# Designing a minibinder for a PIN domain nuclease

The target is a PIN domain nuclease from Verrucomicrobiota, or possibly one domain of it.

Target sequence: MAPLIDTHVWIWWLSRLPRLSPKIISLLDEMPDRPFLSVASLWELSLLVEIGRVQLMPNAAAWLEQAIHPETVRLAQITRAVAVELFTFPKKFRRDPADRIIVATARALDLPLLTYDQGIRKSGLVKIWKPE

Starting binder sequence: MRLSKEALEKAIREYEKEREKQRRLAVELEEIRERGDPSEEELLKIIAKEEKKAFDLAKKIYDDLPEYFGKNPNLVYIKDL

A model of the two together, with the target as the first chain:
Amino acid sequence: MAPLIDTHVWIWWLSRLPRLSPKIISLLDEMPDRPFLSVASLWELSLLVEIGRVQLMPNAAAWLEQAIHPETVRLAQITRAVAVELFTFPKKFRRDPADRIIVATARALDLPLLTYDQGIRKSGLVKIWKPE
Amino acid sequence: MRLSKEALEKAIREYEKEREKQRRLAVELEEIRERGDPSEEELLKIIAKEEKKAFDLAKKIYDDLPEYFGKNPNLVYIKDL
């Protein structure tokens, strides 16, 4: 089953960064259905670039053209179902807005989430994607 | 700034060597994660430094020979602390 990927996995995968294992990169490249990406990740990337935490080459527009192409990812919108899920989190789940929207999206679509964020993985709020 | 032919060729060799080093580090990271080794954080710091080196080399190459990276050079640097 194709995962929802979080912002960091999206970046690591497309830039072939060593933070994502070669096995996982190959699985994402070869899976028959494209992984899902929340539109919240686009917002999060724009913020990371603005505050200087991420630099894209050759530039943001060229990078994004390929990064969000339908042959690369399936964009998941912030639907009514996603918005309703945001009201279901326990108070102890204190995360940035992007993390909350991404987790809510995975819950609303009943998708496993591919993430290395330990707080999210330990939360029990979402299925964690694992290679078969 | 334009690089001489020799300087560009050197930058390309250094970039390729750096990418090979990153591939070895990725294998090491996978092994550490599988066994739950607490040294993961230290390895991630090393990886971040190598990612910075590769990004800086890629910028130099791109300025003089963008086609080396093909059509879409999807390069990123994460300045994370």

All structures here are predicted, and every effect on binding is computed from them rather than measured.

## Design 1: L to R at position 44

If L becomes R at position 44, the binder is predicted to bind worse than the starting design, our first reference. L44, in the binder's second helix, only grazes target R19. The new arginine may repel that like charge, but the variant has no reliable placement on the target, so this is an inference. L44 stays.

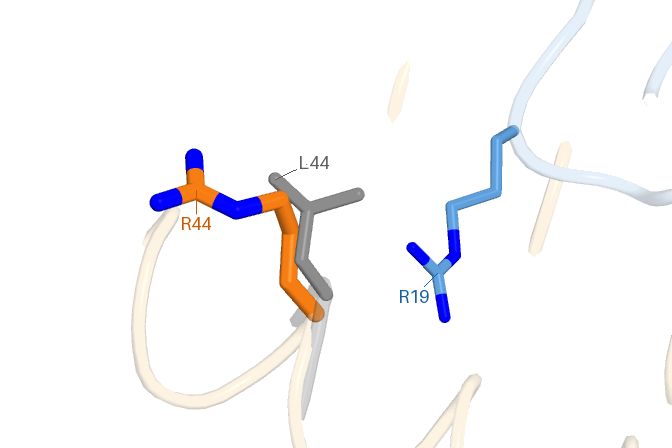
L to R at position 44 near target R19, with the old side chain gray, the new one orange and the target blue. In every panel, a dashed line is a polar contact in that particular model; a bond that most other predictions lack is treated as absent in the text.

## Design 2: L to F at position 75

Predicted binding after L to F at position 75: essentially unchanged. This residue lies in the binder's strand, where both versions rest against target M57 and form a backbone hydrogen bond with it. Strand pairing uses main-chain atoms, which may explain the tolerance. Binder N74 loses its backbone hydrogen bond to target S15, and the reference stands.

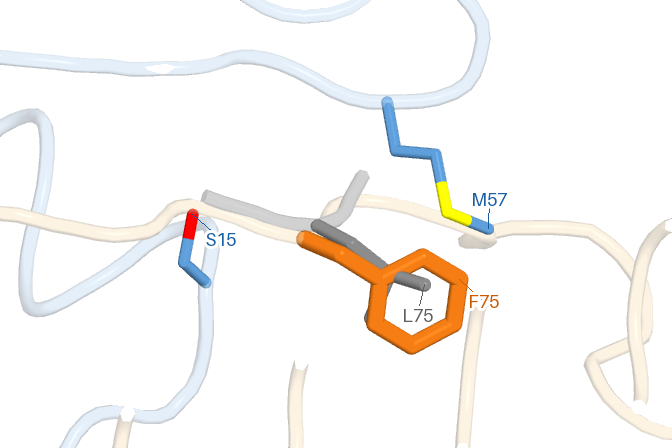
L to F at position 75, with target S15 and M57.

## Design 3: R to H at position 19, L to N at 75, K to Q at 79

Here is the prediction for these three substitutions: binding is sharply down. In the reference, binder R19 hydrogen-bonds to the backbone of target R16, while L75 and K79 pair with and lie against target M57 and R53, respectively. The variant cannot be docked with confidence. Histidine has less reach than arginine, and asparagine is a poor hydrophobic partner for methionine, but neither can be singled out. All three are dropped.

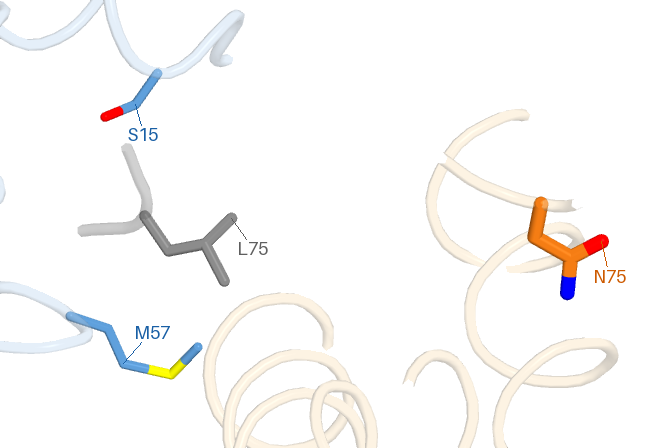
L to N at position 75, overlaid on the reference pose, with target S15 and M57.

## Design 4: Q to F at position 22, A to V at 58, Y to K at 62

If these substitutions are made, the binder is expected to bind far worse. Binder Q22 sits against target P18, A58 brushes target M57, and Y62 covers target M57 and P58. No dependable complex emerges. Lysine removes an aromatic cover from a nonpolar patch, and the other two add bulk, so any of them could contribute. None is kept.

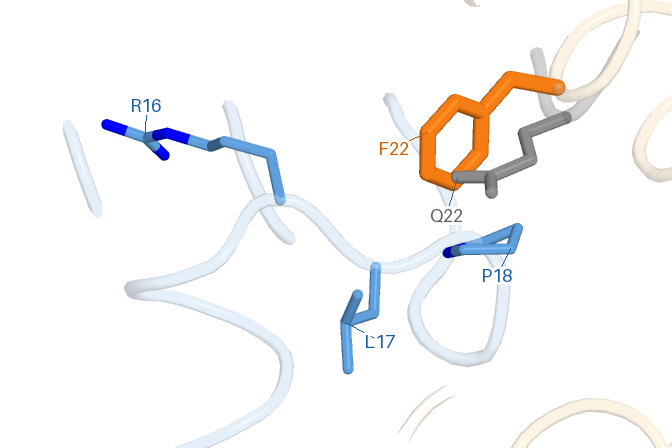
Q to F at position 22, overlaid on the reference pose, with target R16, L17 and P18.

## Design 5: E to R at position 30, E to H at 51, A to V at 58

Modelled binding after this trio: greatly reduced, with no trustworthy pose. Binder E30 contacts target S21, and A58 lies at the edge of target M57. E51, in the second helix, nestles against target L17, P18 and R19 and forms a salt bridge with that arginine. Histidine cannot supply the negative charge, a plausible but unisolated cause. The reference stays.

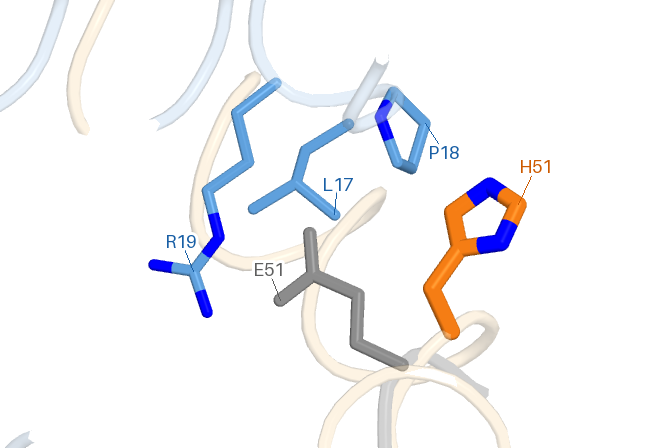
E to H at position 51, overlaid on the reference pose, with target L17, P18 and R19.

## Design 6: I to Q at position 78

The call for I to Q at position 78 is that predicted binding falls steeply. I78, on the binder's strand, makes only light contacts, but its target neighbors include the hydrophobic I11, W12, L17 and V54. With glutamine, the binder's placement becomes uncertain. Burying a polar amide here is probably costly, which suggests that even a loosely fitted side chain can matter. I78 is retained.

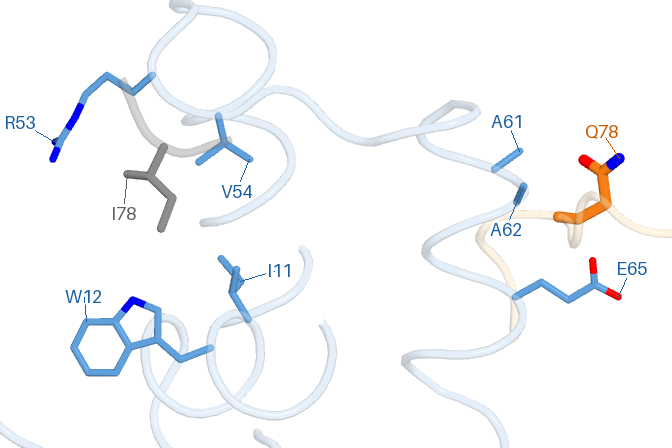
I to Q at position 78, overlaid on the reference pose, with target residues including I11, W12, R53 and V54.

## Design 7: V to L at position 76

If V becomes L at position 76, the binder is predicted to bind about equally well. The strand's V76 fits against target I11, S15, L17 and L56, and leucine keeps only I11 and L56. Binder F55, N72 and N74 also lose contacts with target M57, Q66 and S15, respectively. The larger side chain apparently buys nothing, so V76 stays.

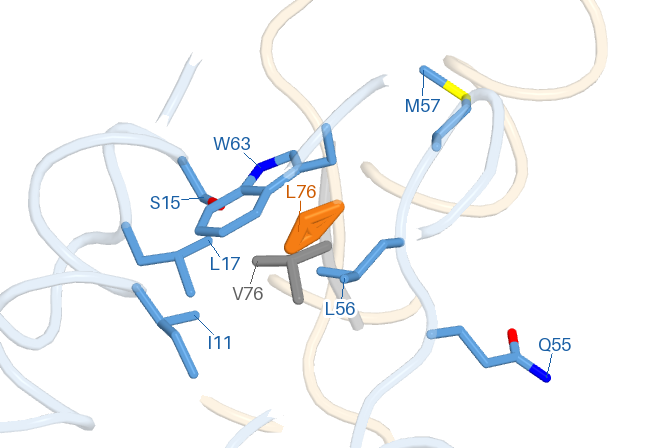
V to L at position 76, with target residues including I11, S15, L17 and L56.

## Design 8: R to Y at position 19, I to V at 47, K to R at 59

Computed binding after these substitutions: reduced. Binder Y19 leans on target R16 without the old hydrogen bond. V47 still meets target P18, but R59 only skims target M57, which lysine contacted firmly. Binder R33 also loses target Y116, and N74 its bond to target S15. Several small losses may add up, and the set is discarded.

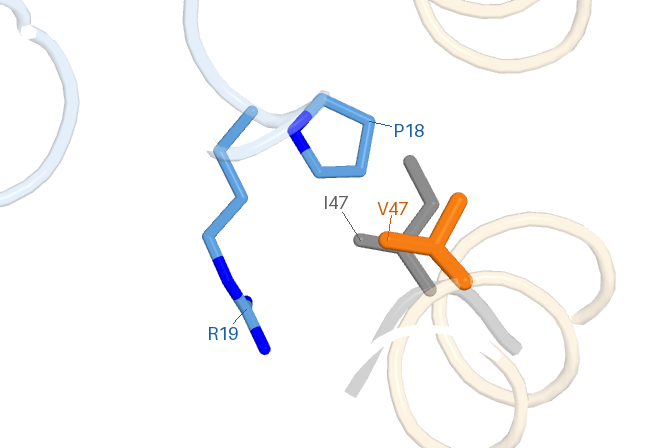
I to V at position 47, with target P18 and R19.

## Design 9: A to M at position 48, E to K at 51, D to N at 80

Here is the prediction for this combination: binding is far down, and the pose is unresolved. Binder A48 and D80 had only glancing contacts, with target R19 and R53 respectively. Lysine at 51 replaces the salt-bridge partner of target R19 with a like charge. Repulsion is a reasonable suspect, although the bulkier M48 could also crowd that arginine. Nothing carries forward.

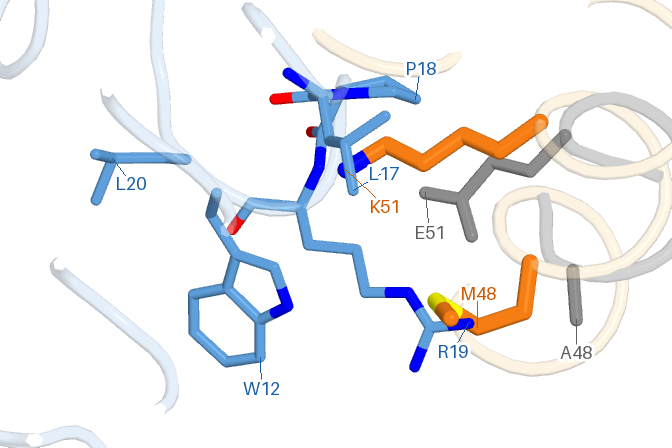
E to K at position 51 and A to M at 48, overlaid on the reference pose, with target residues including P18 and R19.

## Design 10: V to E at position 27, F to W at 55, N to I at 74

If these substitutions are made, the binder is predicted to bind better. In the second helix, W55 keeps phenylalanine's contacts with target Q55 and M57, adds L56 and hydrogen-bonds to Q55. In the loop before the strand, I74 keeps the backbone bond to target S15 and now lies against target W63 and Q66. Binder L75 gains a backbone bond to target W63, E27 just reaches target P22, and E51 loses target L17.

The broader ring and the new hydrophobic loop residue probably cover more target surface, though the credit cannot be divided. This design becomes the reference.

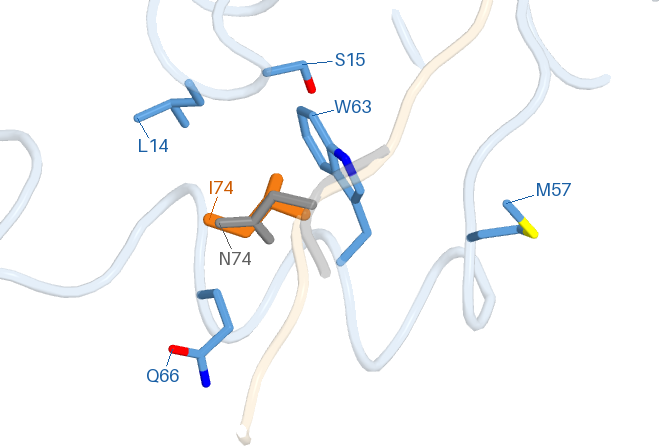
N to I at position 74, with target residues including S15, W63 and Q66.

## Design 11: R to V at position 19, L to E at 44, L to I at 81

Predicted binding after these changes: much reduced. Binder V19 cannot make arginine's hydrogen bond to target R16 and merely grazes target P18. E44 stays marginal to target R19, with no salt bridge, and I81 brushes target R53 instead of H8 and R19. Binder A26, L29 and E30 lose target P22, R19 and S21, respectively, suggesting that the first helix has loosened. The reference is unchanged.

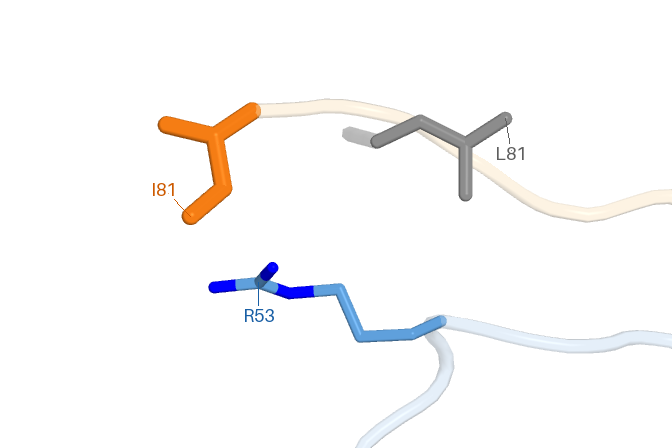
L to I at position 81 beside target R53, with the old binder overlaid on the new pose.

## Design 12: I to L at position 47, P to T at 73, K to A at 79

The call for this set is that modelled binding drops sharply. Binder L47 gives up isoleucine's contact with target P18, and T73 loses proline's faint touch on target M57 and P58. A79 preserves both the backbone pairing and the contact with target R53. Binder E51 also loses target P18, and A26 loses target P22. A poorer fit around P18 or a floppier binder loop could be responsible. None is adopted.

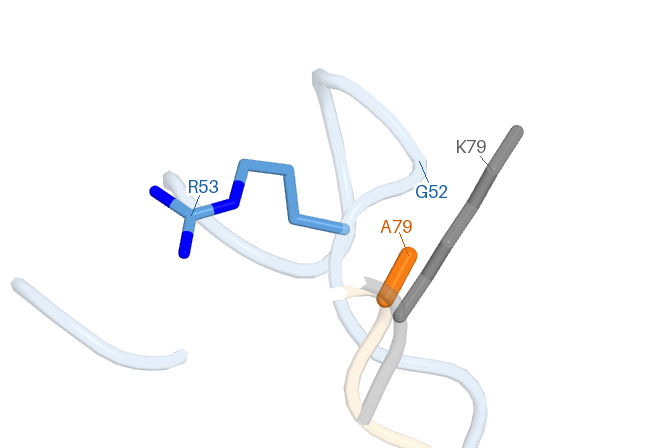
K to A at position 79, with target G52 and R53.

## Design 13: Q to E at position 22, E to R at 51, L to F at 75

If all three are made, the binder is expected to bind far worse. Binder Q22 and E51 had flanked target P18, and L75 had paired with target M57, but the variant finds no convincing pose. Since F75 was tolerated in design 2, suspicion falls on the charge changes, especially an arginine facing target R19. The reference holds.

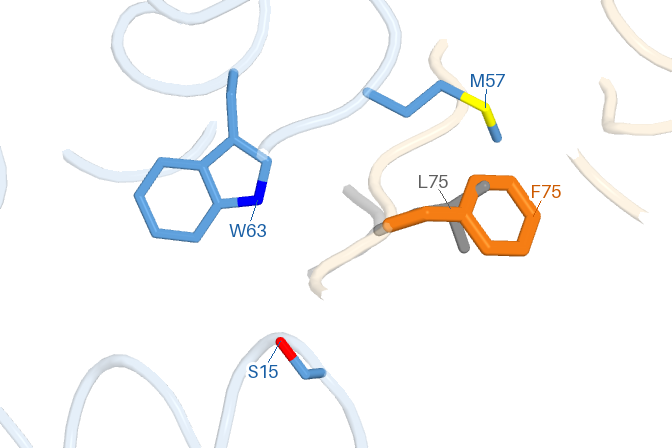
L to F at position 75, with target S15, M57 and W63.

## Design 14: E to V at position 27, E to Y at 51, V to D at 76

Computed binding after these substitutions: greatly reduced, with the placement unclear. Position 27, peripheral to target P22, simply returns to its starting residue. Y51 cannot form the salt bridge with target R19, and D76 would put a charge among target I11, L17 and L56. Either could be enough, and all three are set aside.

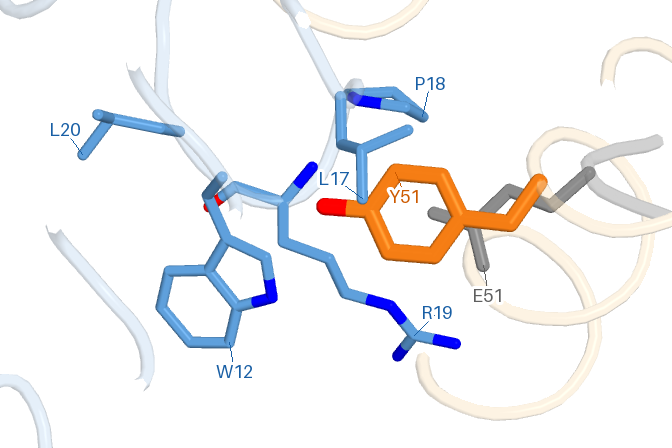
E to Y at position 51, overlaid on the reference pose, with target residues including L17, P18 and R19.

## Design 15: L to F at position 75

Here is the prediction for L to F at position 75 on the current reference: binding is up. Like leucine, F75 rests on target M57 and makes backbone bonds to target M57 and W63. Binder W55 and I74 lose their hydrogen bonds to target Q55 and S15, and Y62 loses target M57, so the contacts do not explain the gain.

The same substitution was neutral in design 2, so its value appears to depend on its surroundings, perhaps W55 and I74. This is the new reference.

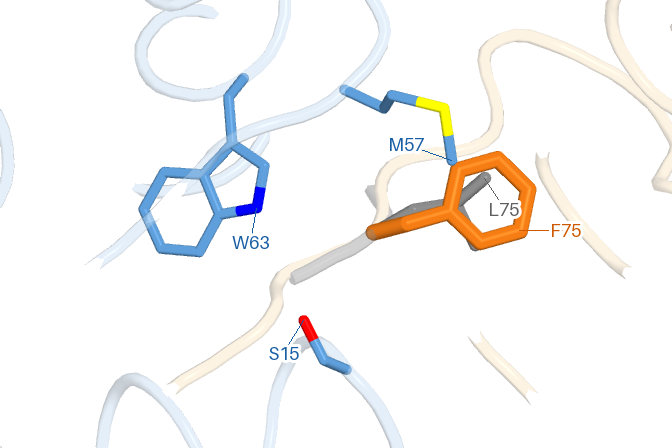
L to F at position 75, with target S15, M57 and W63.

## Design 16: Q to L at position 22, I to P at 74, F to L at 75

If these substitutions are made, the binder is predicted to bind far worse. Binder L22 still meets target P18. P74 trades target W63 and Q66 for M57, while L75 lies against target W63 and loses its backbone bonds. Binder Y62 regains target M57, but E51, N72 and V76 lose contacts with target R19, Q66 and L17, respectively. Leucine paired normally before, so the rigid proline may be distorting the entry to the strand. The reference stays.

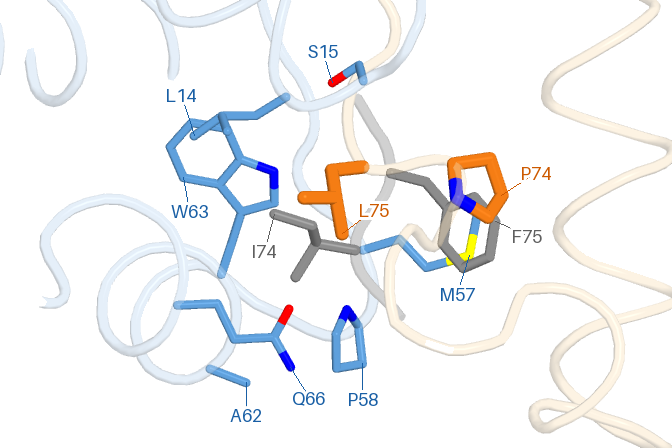
F to L at position 75 and I to P at 74, with target residues including M57, W63 and Q66.

## Design 17: K to P at position 71, V to A at 76, K to N at 79

Predicted binding after this trio: improved. Neither residue at binder position 71 steadily touches the target. A76 gives up valine's side-chain contacts but keeps a backbone bond to target S15. N79 keeps the pairing and contact with target R53 and adds another hydrogen bond involving the backbone. Binder N72 swaps its contact with target Q66 for a backbone bond, and A26 loses target P22.

Proline may stiffen the loop, and removing lysine may ease repulsion from target R53, but neither effect is isolated. All three enter the reference.

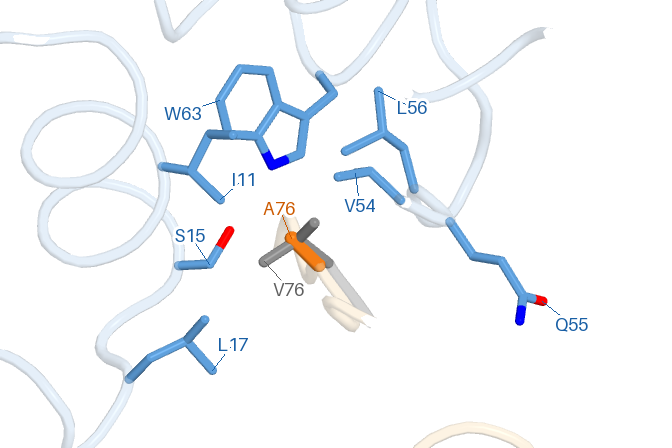
V to A at position 76, with target residues including I11, S15, L17 and L56.

## Design 18: R to K at position 19, R to D at 23, A to G at 26

The call for these first-helix substitutions is that predicted binding is flat. Binder K19 keeps the hydrogen bond to the backbone of target R16. D23 sits more firmly against target P22, while G26 weakens the contact with target P18. Binder E30 gains a hydrogen bond to target S21, and N79 loses its extra one to target R53. Gains and losses seem to cancel, and the reference is kept.

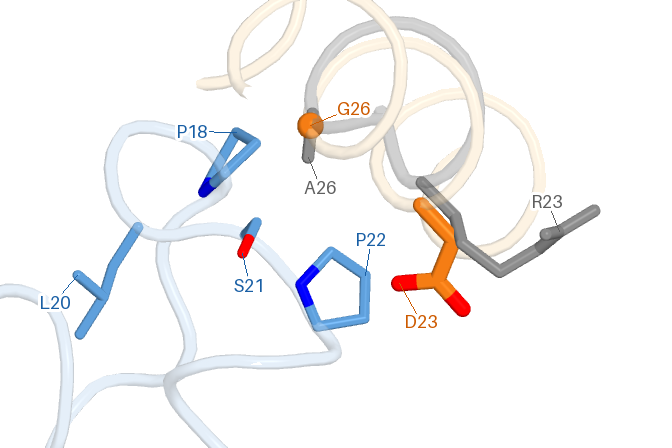
A to G at position 26 and R to D at 23, with target P18, L20, S21 and P22.

## The resulting binder

Design 17 is the best overall, with a confidently modelled interface and far better predicted binding than the start. It carries E27, W55, P71, I74, F75, A76 and N79.

Final sequence: MRLSKEALEKAIREYEKEREKQRRLAEELEEIRERGDPSEEELLKIIAKEEKKAWDLAKKIYDDLPEYFGPNPIFAYINDL

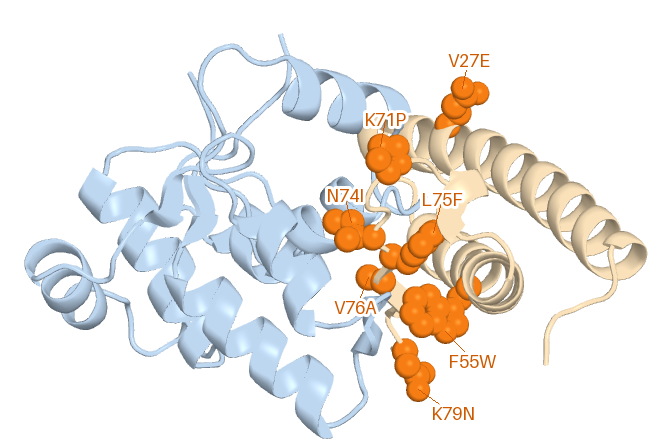
The final complex, with the target pale blue, the binder pale orange and the side chains that differ from the start as orange spheres.

## What this target wants from a binder

The predictions favor a strand whose backbone pairs with target M57, Q55 and R53 through binder positions 75, 77 and 79. Around it, they favor aromatics at 55 and 75 against target M57, and isoleucine at 74 against target W63 and Q66. Position 78 appears to need a hydrophobic side chain for target I11 and L17, while 76 accepts alanine, valine or leucine.

The binder's helices hold the target loop from R16 to S21. Here the favored designs keep E51 in a salt bridge with target R19, joined by binder D80 in the final model. They also keep Q22 and I47 against target P18, and arginine or lysine at 19 bonded to the backbone of target R16.

The predictions argue against arginine at 44 and glutamine at 78, each tested alone. Replacing E51, putting a charge at 76 or placing proline at 74 also looks risky, although those changes always came with others.